User: The target is a thioredoxin family protein from Actinomycetota: MRITILTQASCHACDQAKLVLSRLAADYSFRVETIGLDTDEGRALAARNGVMFAPGVLIDGVMFSYGRLSEKRLRRHLSRSAVDTPGQPGPDRRRPSAAAHHNELHK

The starting nanobody is: QVQLQESGGGLVQAGGSLRLSCAASGSISSRTARTWYRQAPGKQREWVATMYSNGETVYASSVEGRFTLSRDNAKNTVYLQMNSLKPEDTAVYYCNLAQRRSDYWGQGTQVTVSS

Computed backbone of the complex, before any changes:
């Protein structure tokens, strides 16, 4: 499974998405790829997938979300995909309270 | 069992550089995340940067362009090169290694940036 983040500079929601992925990487197997929205590839991916606000999040090339990345929603998605995998994800850590609303990014 | 040892902290003047190291020992999975956090006195712990197992790196906006992660896989060590340091970078820096259902923390290394 590959998770792609379409990112831009000075983007707090992008920072939150990167943090969400760092927490989930402890519980689930996936590869992370970052692609800048300031590149031809990033612009093309954003246009093709209808990404209106950074960050864009793709899972195996399919649009998952854009704007604020929900850890709860992504964890639920990954848990459904990992149902057949032994060593079930465990909530054995607490993350920093950095999860935030991203109202500022809706434009 | 994974143990983490941080090193490289110290006192430096603004504009200076430091390189932090996080050496890992024990049973290390091929699928891990190595993360740097920092905590200044009276503030909440703040995410700084993450290296995923495939070598991809991501940075908090406050440090992007100034901090760089690298690794030496033979030594199971991740480095944080911190350039253009500012007084607001003053904190205890913690290394975290996450794998499977566990995460591991180092004891922290103090970084102090004077003006």
């Amino acid at each position: 499974m590959r998770i792609t983040i379409l990112t831009q500079a000075s983007c707090h929601a992008c920072d939150q998405a990167k943090l969400v992925l760092s927490r989930l990487a402890a519980d689930y197997s996936f590869r992370v790829e970052t692609i800048g929205l300031d590149t031809d590839e990033g612009r093309a991916l954003a246009a093709r997938n209808g990404v209106m606000f950074a960050p864009g999040v793709l899972i195996d090339g399919v649009m998952f979300s854009y704007g604020r990345l929900s850890e709860k929603r992504l964890r639920r998605h990954l848990s459904r995909s990992a149902v057949d995998t032994p060593g079930q994800p465990g909530p054995d850590r607490r993350r920093p309270s950095a999860a935030a609303h991203h109202n500022e990014l809706h434009k | 069992q994974v143990q983490l040892q941080e090193s490289g902290g110290g006192l430096v003047q603004a504009g200076g550089s430091l390189r932090l190291s996080c050496a890992a020992s024990g049973s290390i999975s091929s699928r891990t995340a190595r993360t740097w956090y920092r905590q200044a006195p009276g503030k909440q712990r703040e995410w700084v940067a993450t290296m995923y197992s495939n070598g991809e790196t991501v940075y908090a906006s406050s440090v992007e362009g100034r901090f760089t992660l690298s690794r030496d896989n033979a030594k199971n060590t991740v480095y944080l090169q911190m350039n253009s340091l500012k007084p607001e970078d003053t904190a205890v820096y913690y290394c975290n290694l996450a794998q499977r259902r566990s995460d591991y923390w180092g004891q922290g290394t103090q970084v102090t940036v004077s003006s």

Expert: All structures and outcomes here are computed rather than measured, with each effect judged by comparing predicted interfaces.

User: Numbering sequentially along each chain, what does the binder mutation Y52F do?

Expert: Predicted affinity is far higher, and this variant becomes the parent sequence. In CDR2, Tyr52 hydrogen-bonds to the target's Lys18 backbone and lies against Leu21, Ser22, Ala25 and Val32. Phe52 loses that bond but adds target Phe30 as the pose shifts, while binder Thr50 gains a hydrogen bond to Ser22. This largely nonpolar patch probably suits a ring without a hydroxyl.

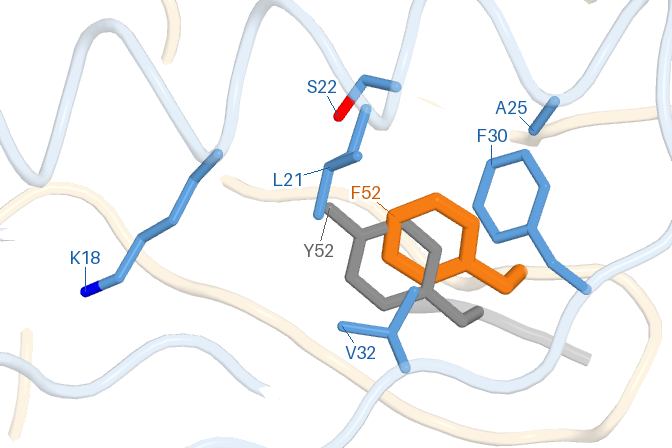
Y52F near target Lys18, Leu21, Ser22, Ala25, Phe30 and Val32, with the old side chain gray, the new orange and the target blue. Dashes in these pictures mark polar contacts in a single prediction; the text follows the consensus of the predictions, so the two can differ.

User: What about Y59L?

Expert: It ranks about the same, so the parent sequence stays. This CDR2 residue hydrogen-bonds to target Lys18 through its backbone, which leucine also supplies.

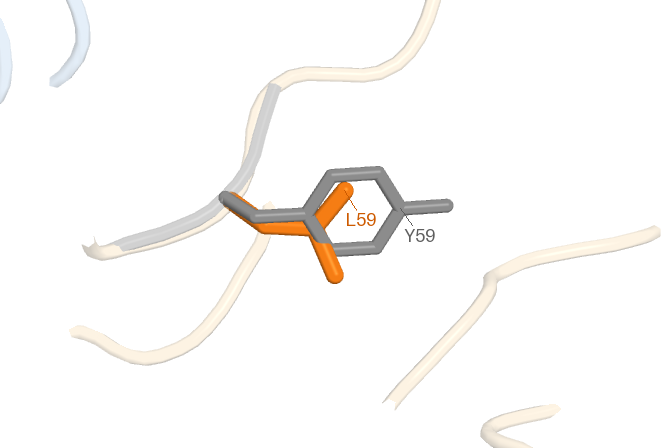
Y59L, with no target residue close enough to draw.

User: And F52W?

Expert: This variant ranks far lower and is dropped. It has no reliably predicted pose, so the cause is uncertain, but tryptophan may be too bulky for the patch Phe52 occupies.

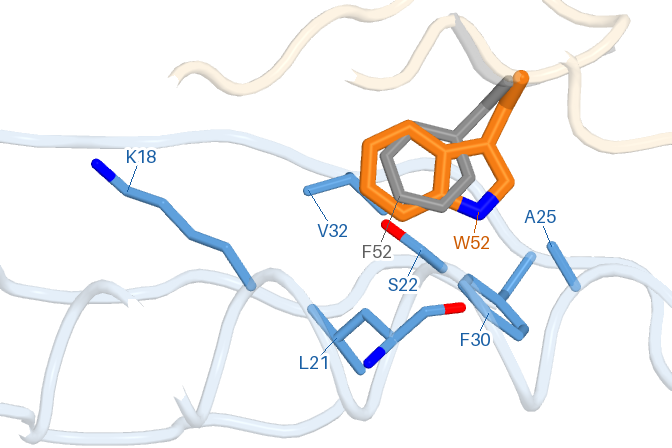
F52W overlaid on the parent's pose, near target Leu21, Ser22, Ala25, Phe30 and Val32.

User: How does E56D fare?

Expert: It is expected to enhance affinity greatly and is carried forward. In CDR2, Glu56 merely rests against target Val32, whereas Asp56 also hydrogen-bonds to its backbone. The pose shifts, adding hydrogen bonds from binder Arg31 to target Ser29 and from binder Asn54 to the target's Phe30 backbone. The loop seems to fit this strand better.

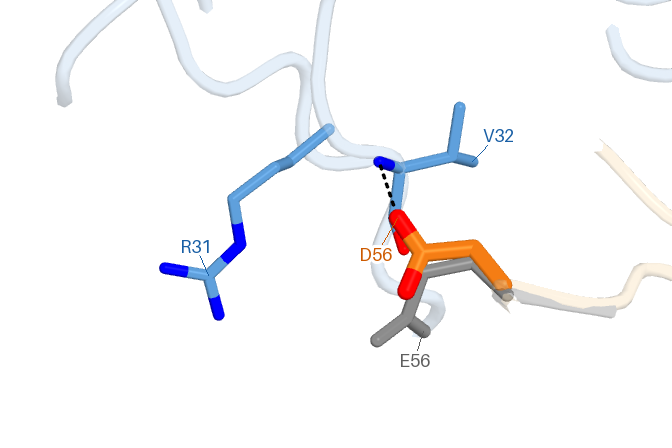
E56D beside target Arg31 and Val32.

User: What happens with R101G?

Expert: Predicted affinity hardly changes, and Arg101 stays. Glycine removes this CDR3 residue's salt bridge to target Asp27, but also a positive charge near target Arg75. The lost attraction and relieved repulsion may cancel.

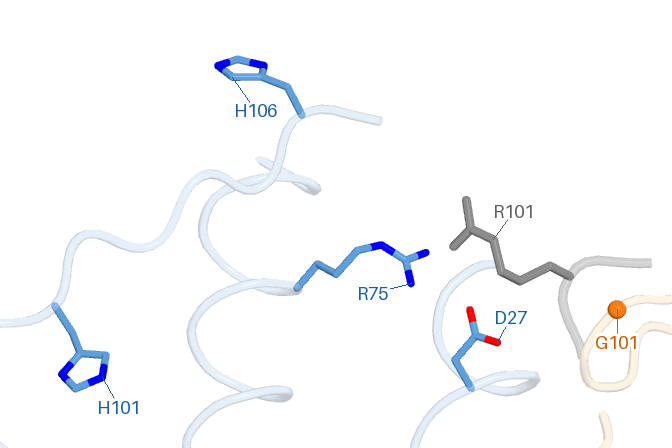
R101G with target Asp27 and Arg75.

User: And F52L?

Expert: It ranks about level with the parent sequence, which keeps Phe52. Leucine retains target Ala25, Phe30 and Val32 but loses Leu21 and Ser22. In the shifted pose, other CDR2 residues gain contacts with target Arg31 and Val32, perhaps compensating.

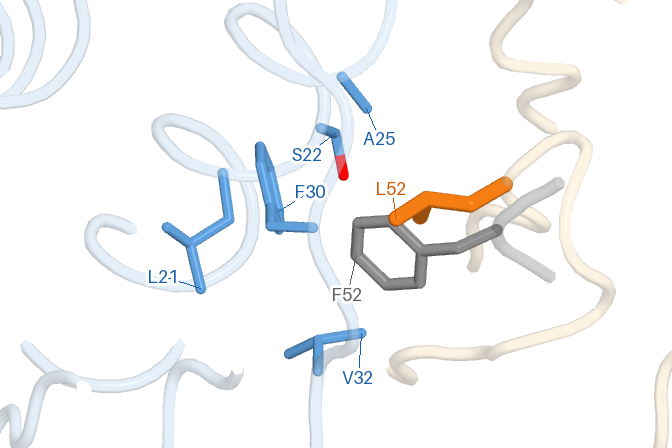
F52L among target Leu21, Ser22, Ala25, Phe30 and Val32.

User: What about T32Y, A33V and D56Y together?

Expert: Predicted affinity is similar, so none is kept. In CDR1, Tyr32 finds no lasting contact, while Val33 sits against target Ser22, Ala25 and Ala26, a surface alanine only grazes. Tyr56 trades the bond to the target's Val32 backbone for bonds to Thr34. The pose shifts and the hydrogen bonds from binder Arg31 and Asn54 disappear, so gains may offset losses.

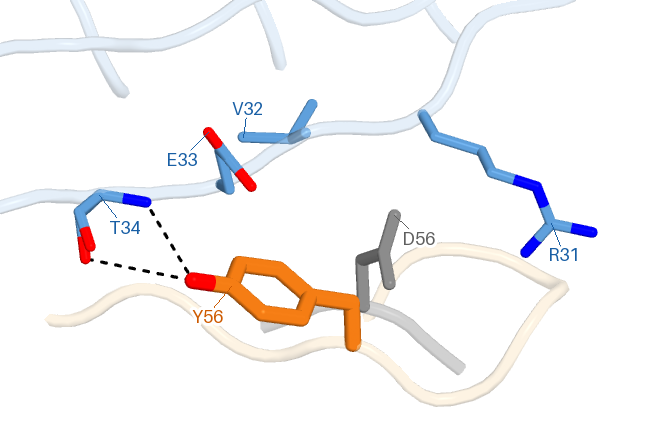
D56Y alongside target Arg31, Val32, Glu33 and Thr34.

User: What does T35N do?

Expert: The ranking barely moves, and Thr35 stays. Either residue at this CDR1 position only brushes target Ser22. Binder Thr50 loses its hydrogen bond to Ser22, among other lost contacts, without evident cost.

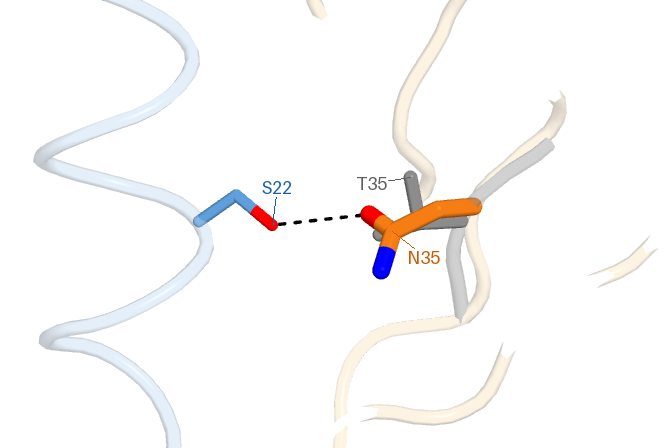
T35N near target Ser22.

User: And A98V?

Expert: It is expected to leave affinity about unchanged and is not adopted. Like alanine, valine at this CDR3 position scarcely reaches target Ala26. The pose shifts, shedding some contacts from binder Arg31 and Arg100.

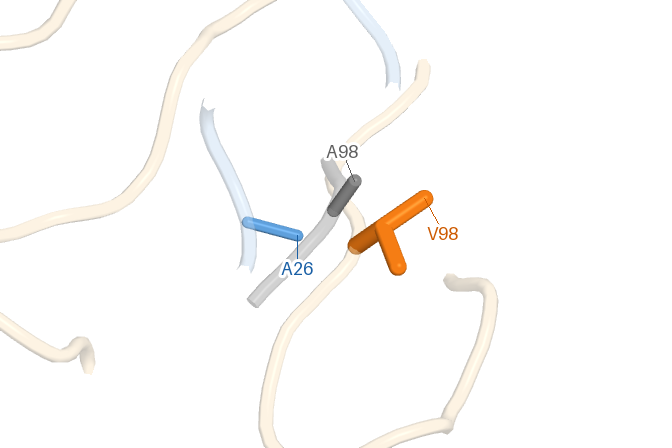
A98V near target Ala26.

User: How do R31L, T50S and A98L fare together?

Expert: This variant ranks higher and becomes the parent sequence. In CDR1, Leu31 lies against target Tyr28 and Ser29, giving up arginine's hydrogen bond. In CDR2, Ser50 keeps the bond to target Ser22. Leu98 now reaches target Arg23 and Ala26, and the shifted pose brings binder Val58 onto target Val32. Fuller coverage of the helix may help, but no mutation can be credited alone.

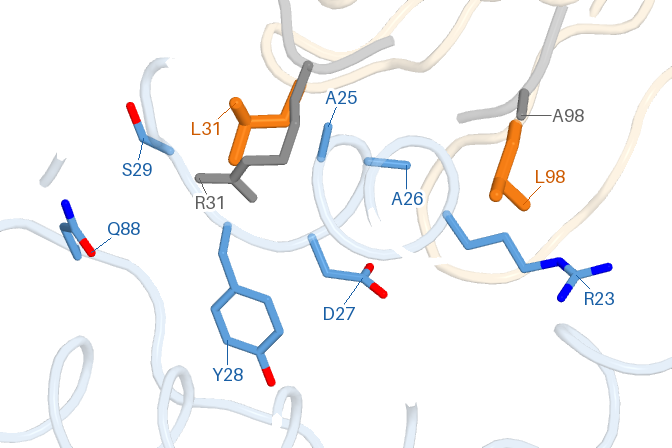
R31L and A98L with target Arg23, Ala26, Asp27, Tyr28 and Ser29.

User: What about N54E, T57A and V58E?

Expert: Predicted affinity is far lower, and the parent sequence stands. In the parent, Asn54 bonds to the target's Phe30 backbone, Thr57 grazes target Val32, and Val58 rests against target Lys18 and Val32. After mutation the pose moves, and none of these CDR2 positions holds a stable contact. The added charges may fit poorly, though the individual effects are unresolved.

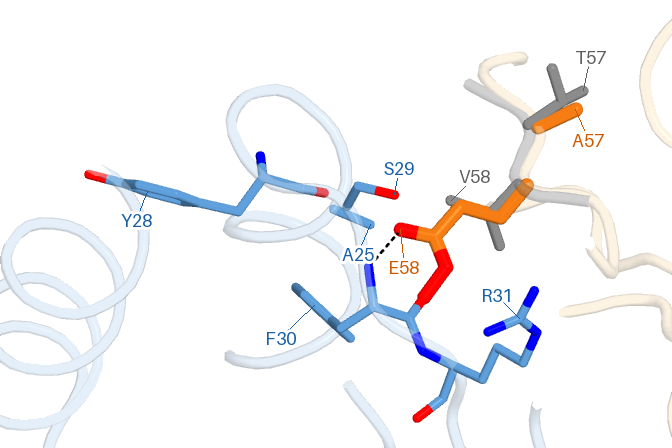
V58E and T57A with target Ala25, Tyr28, Ser29, Phe30 and Arg31.

User: And V58Q alone?

Expert: It is expected to reduce affinity sharply and is discarded. No dependable pose emerges. Valine's place against target Val32 and Lys18, whose side chain is largely hydrocarbon, probably suits a polar amide poorly.

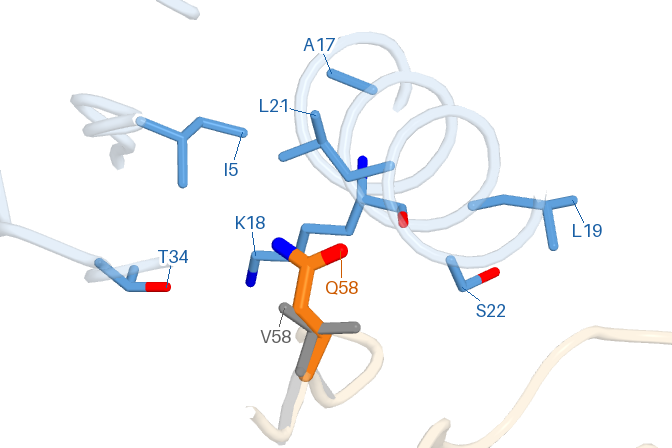
V58Q overlaid on the parent's pose, near target Lys18, Leu21 and Thr34.

User: What does the reversal L31R do?

Expert: It ranks about the same, so Leu31 stays. Arginine contacts target Ala26, Asp27 and Tyr28 instead of Tyr28 and Ser29, while binder Arg101 loses its salt bridge. This suggests the earlier triple mutation owes little to Leu31.

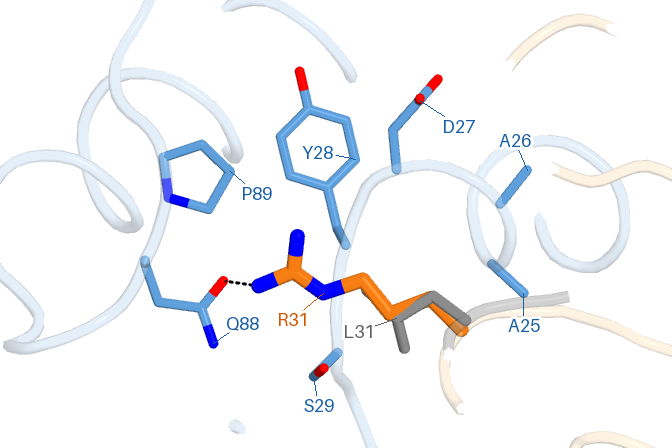
L31R beside target Ala26, Asp27, Tyr28 and Ser29.

User: And L98I?

Expert: Predicted affinity holds steady, and Leu98 is retained. These equally sized nonpolar side chains both lie against target Arg23 and Ala26, so branching appears unimportant.

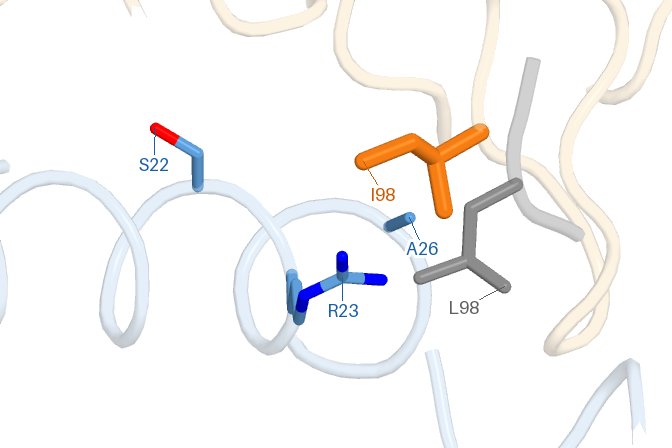
L98I with target Ser22, Arg23 and Ala26.

User: What happens with S50T, V58L and R101G?

Expert: The variant ranks roughly level, leaving the parent sequence unchanged. Thr50 preserves the hydrogen bond to target Ser22, and Leu58 the contacts with target Lys18 and Val32. Gly101 again gives up both target Asp27 and Arg75. Conserving the chemistry at positions 50 and 58 may explain the tolerance.

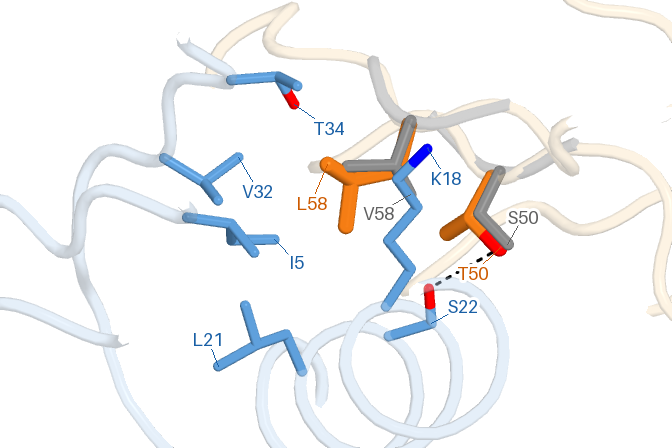
V58L and S50T near target Lys18, Leu21, Ser22 and Val32.

User: How does R100N fare?

Expert: Predicted affinity is essentially unchanged, and Arg100 remains. Arginine and asparagine both only skim target Ala26 and Asp27, so this CDR3 side chain probably contributes little.

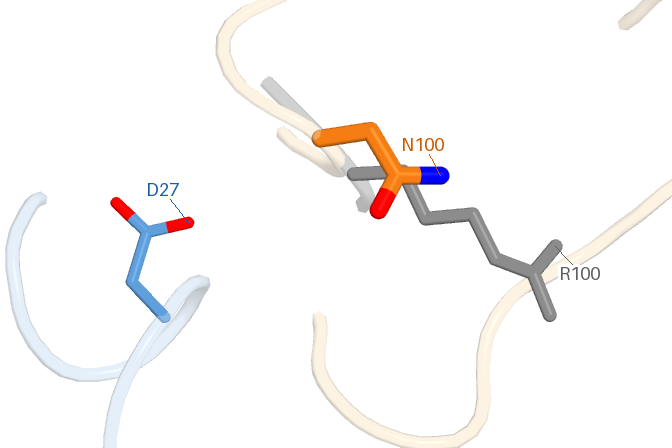
R100N near target Asp27.

User: What about S50D?

Expert: It ranks far lower, so Ser50 stays. Serine hydrogen-bonds to target Ser22, whereas the aspartate variant cannot be placed with confidence. Burying a charge where a neutral hydroxyl fits is plausibly costly.

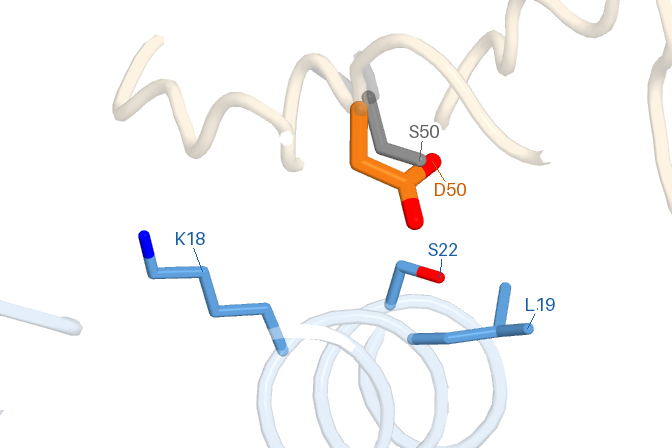
S50D overlaid on the parent's pose, near target Lys18, Leu19 and Ser22.

User: Which design is best overall?

Expert: The variant carrying R31L, T50S, Y52F, E56D and A98L ranks far higher than the starting nanobody, and its interface is predicted with confidence. Its sequence is: QVQLQESGGGLVQAGGSLRLSCAASGSISSLTARTWYRQAPGKQREWVASMFSNGDTVYASSVEGRFTLSRDNAKNTVYLQMNSLKPEDTAVYYCNLLQRRSDYWGQGTQVTVSS

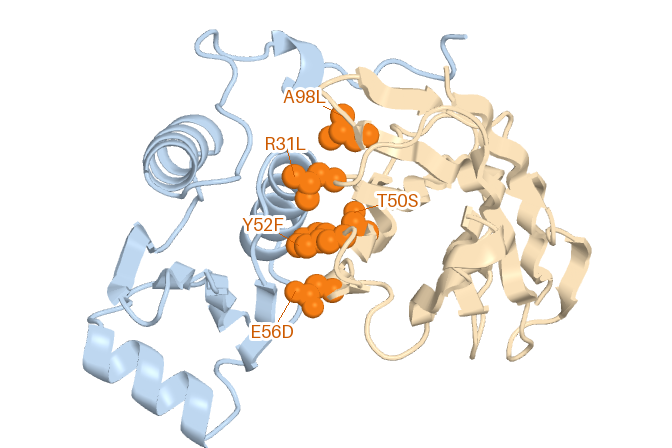
The final complex, with the target pale blue, the binder pale orange and the side chains that differ from the start as orange spheres.

User: What does this target want from a binder?

Expert: The predictions favor an interface centered on CDR2, covering the target's helix around Ser22 and its strand at Val32. Binder position 52 suits phenylalanine or leucine, position 58 valine or leucine, and position 50 a small hydroxyl side chain that bonds to target Ser22. Aspartate is favored over glutamate at 56. In the final model it bonds to the target's Val32 backbone and forms a salt bridge with target Arg31, while binder Asn54 holds the target's Phe30 backbone.

Around this core, leucine or isoleucine at binder position 98 reaches target Arg23 and Ala26, though that benefit is not isolated. Framework residues Trp47, Ser61 and Glu64 meet the helix at target Asp15, Lys18 and Leu19, but their importance is untested. Binder positions 31, 35, 59, 100 and 101 tolerate the mutations tried.

The predictions argue against tryptophan or tyrosine at 52, aspartate at 50, glutamine at 58, and the combination that puts glutamates at 54 and 58 with alanine at 57.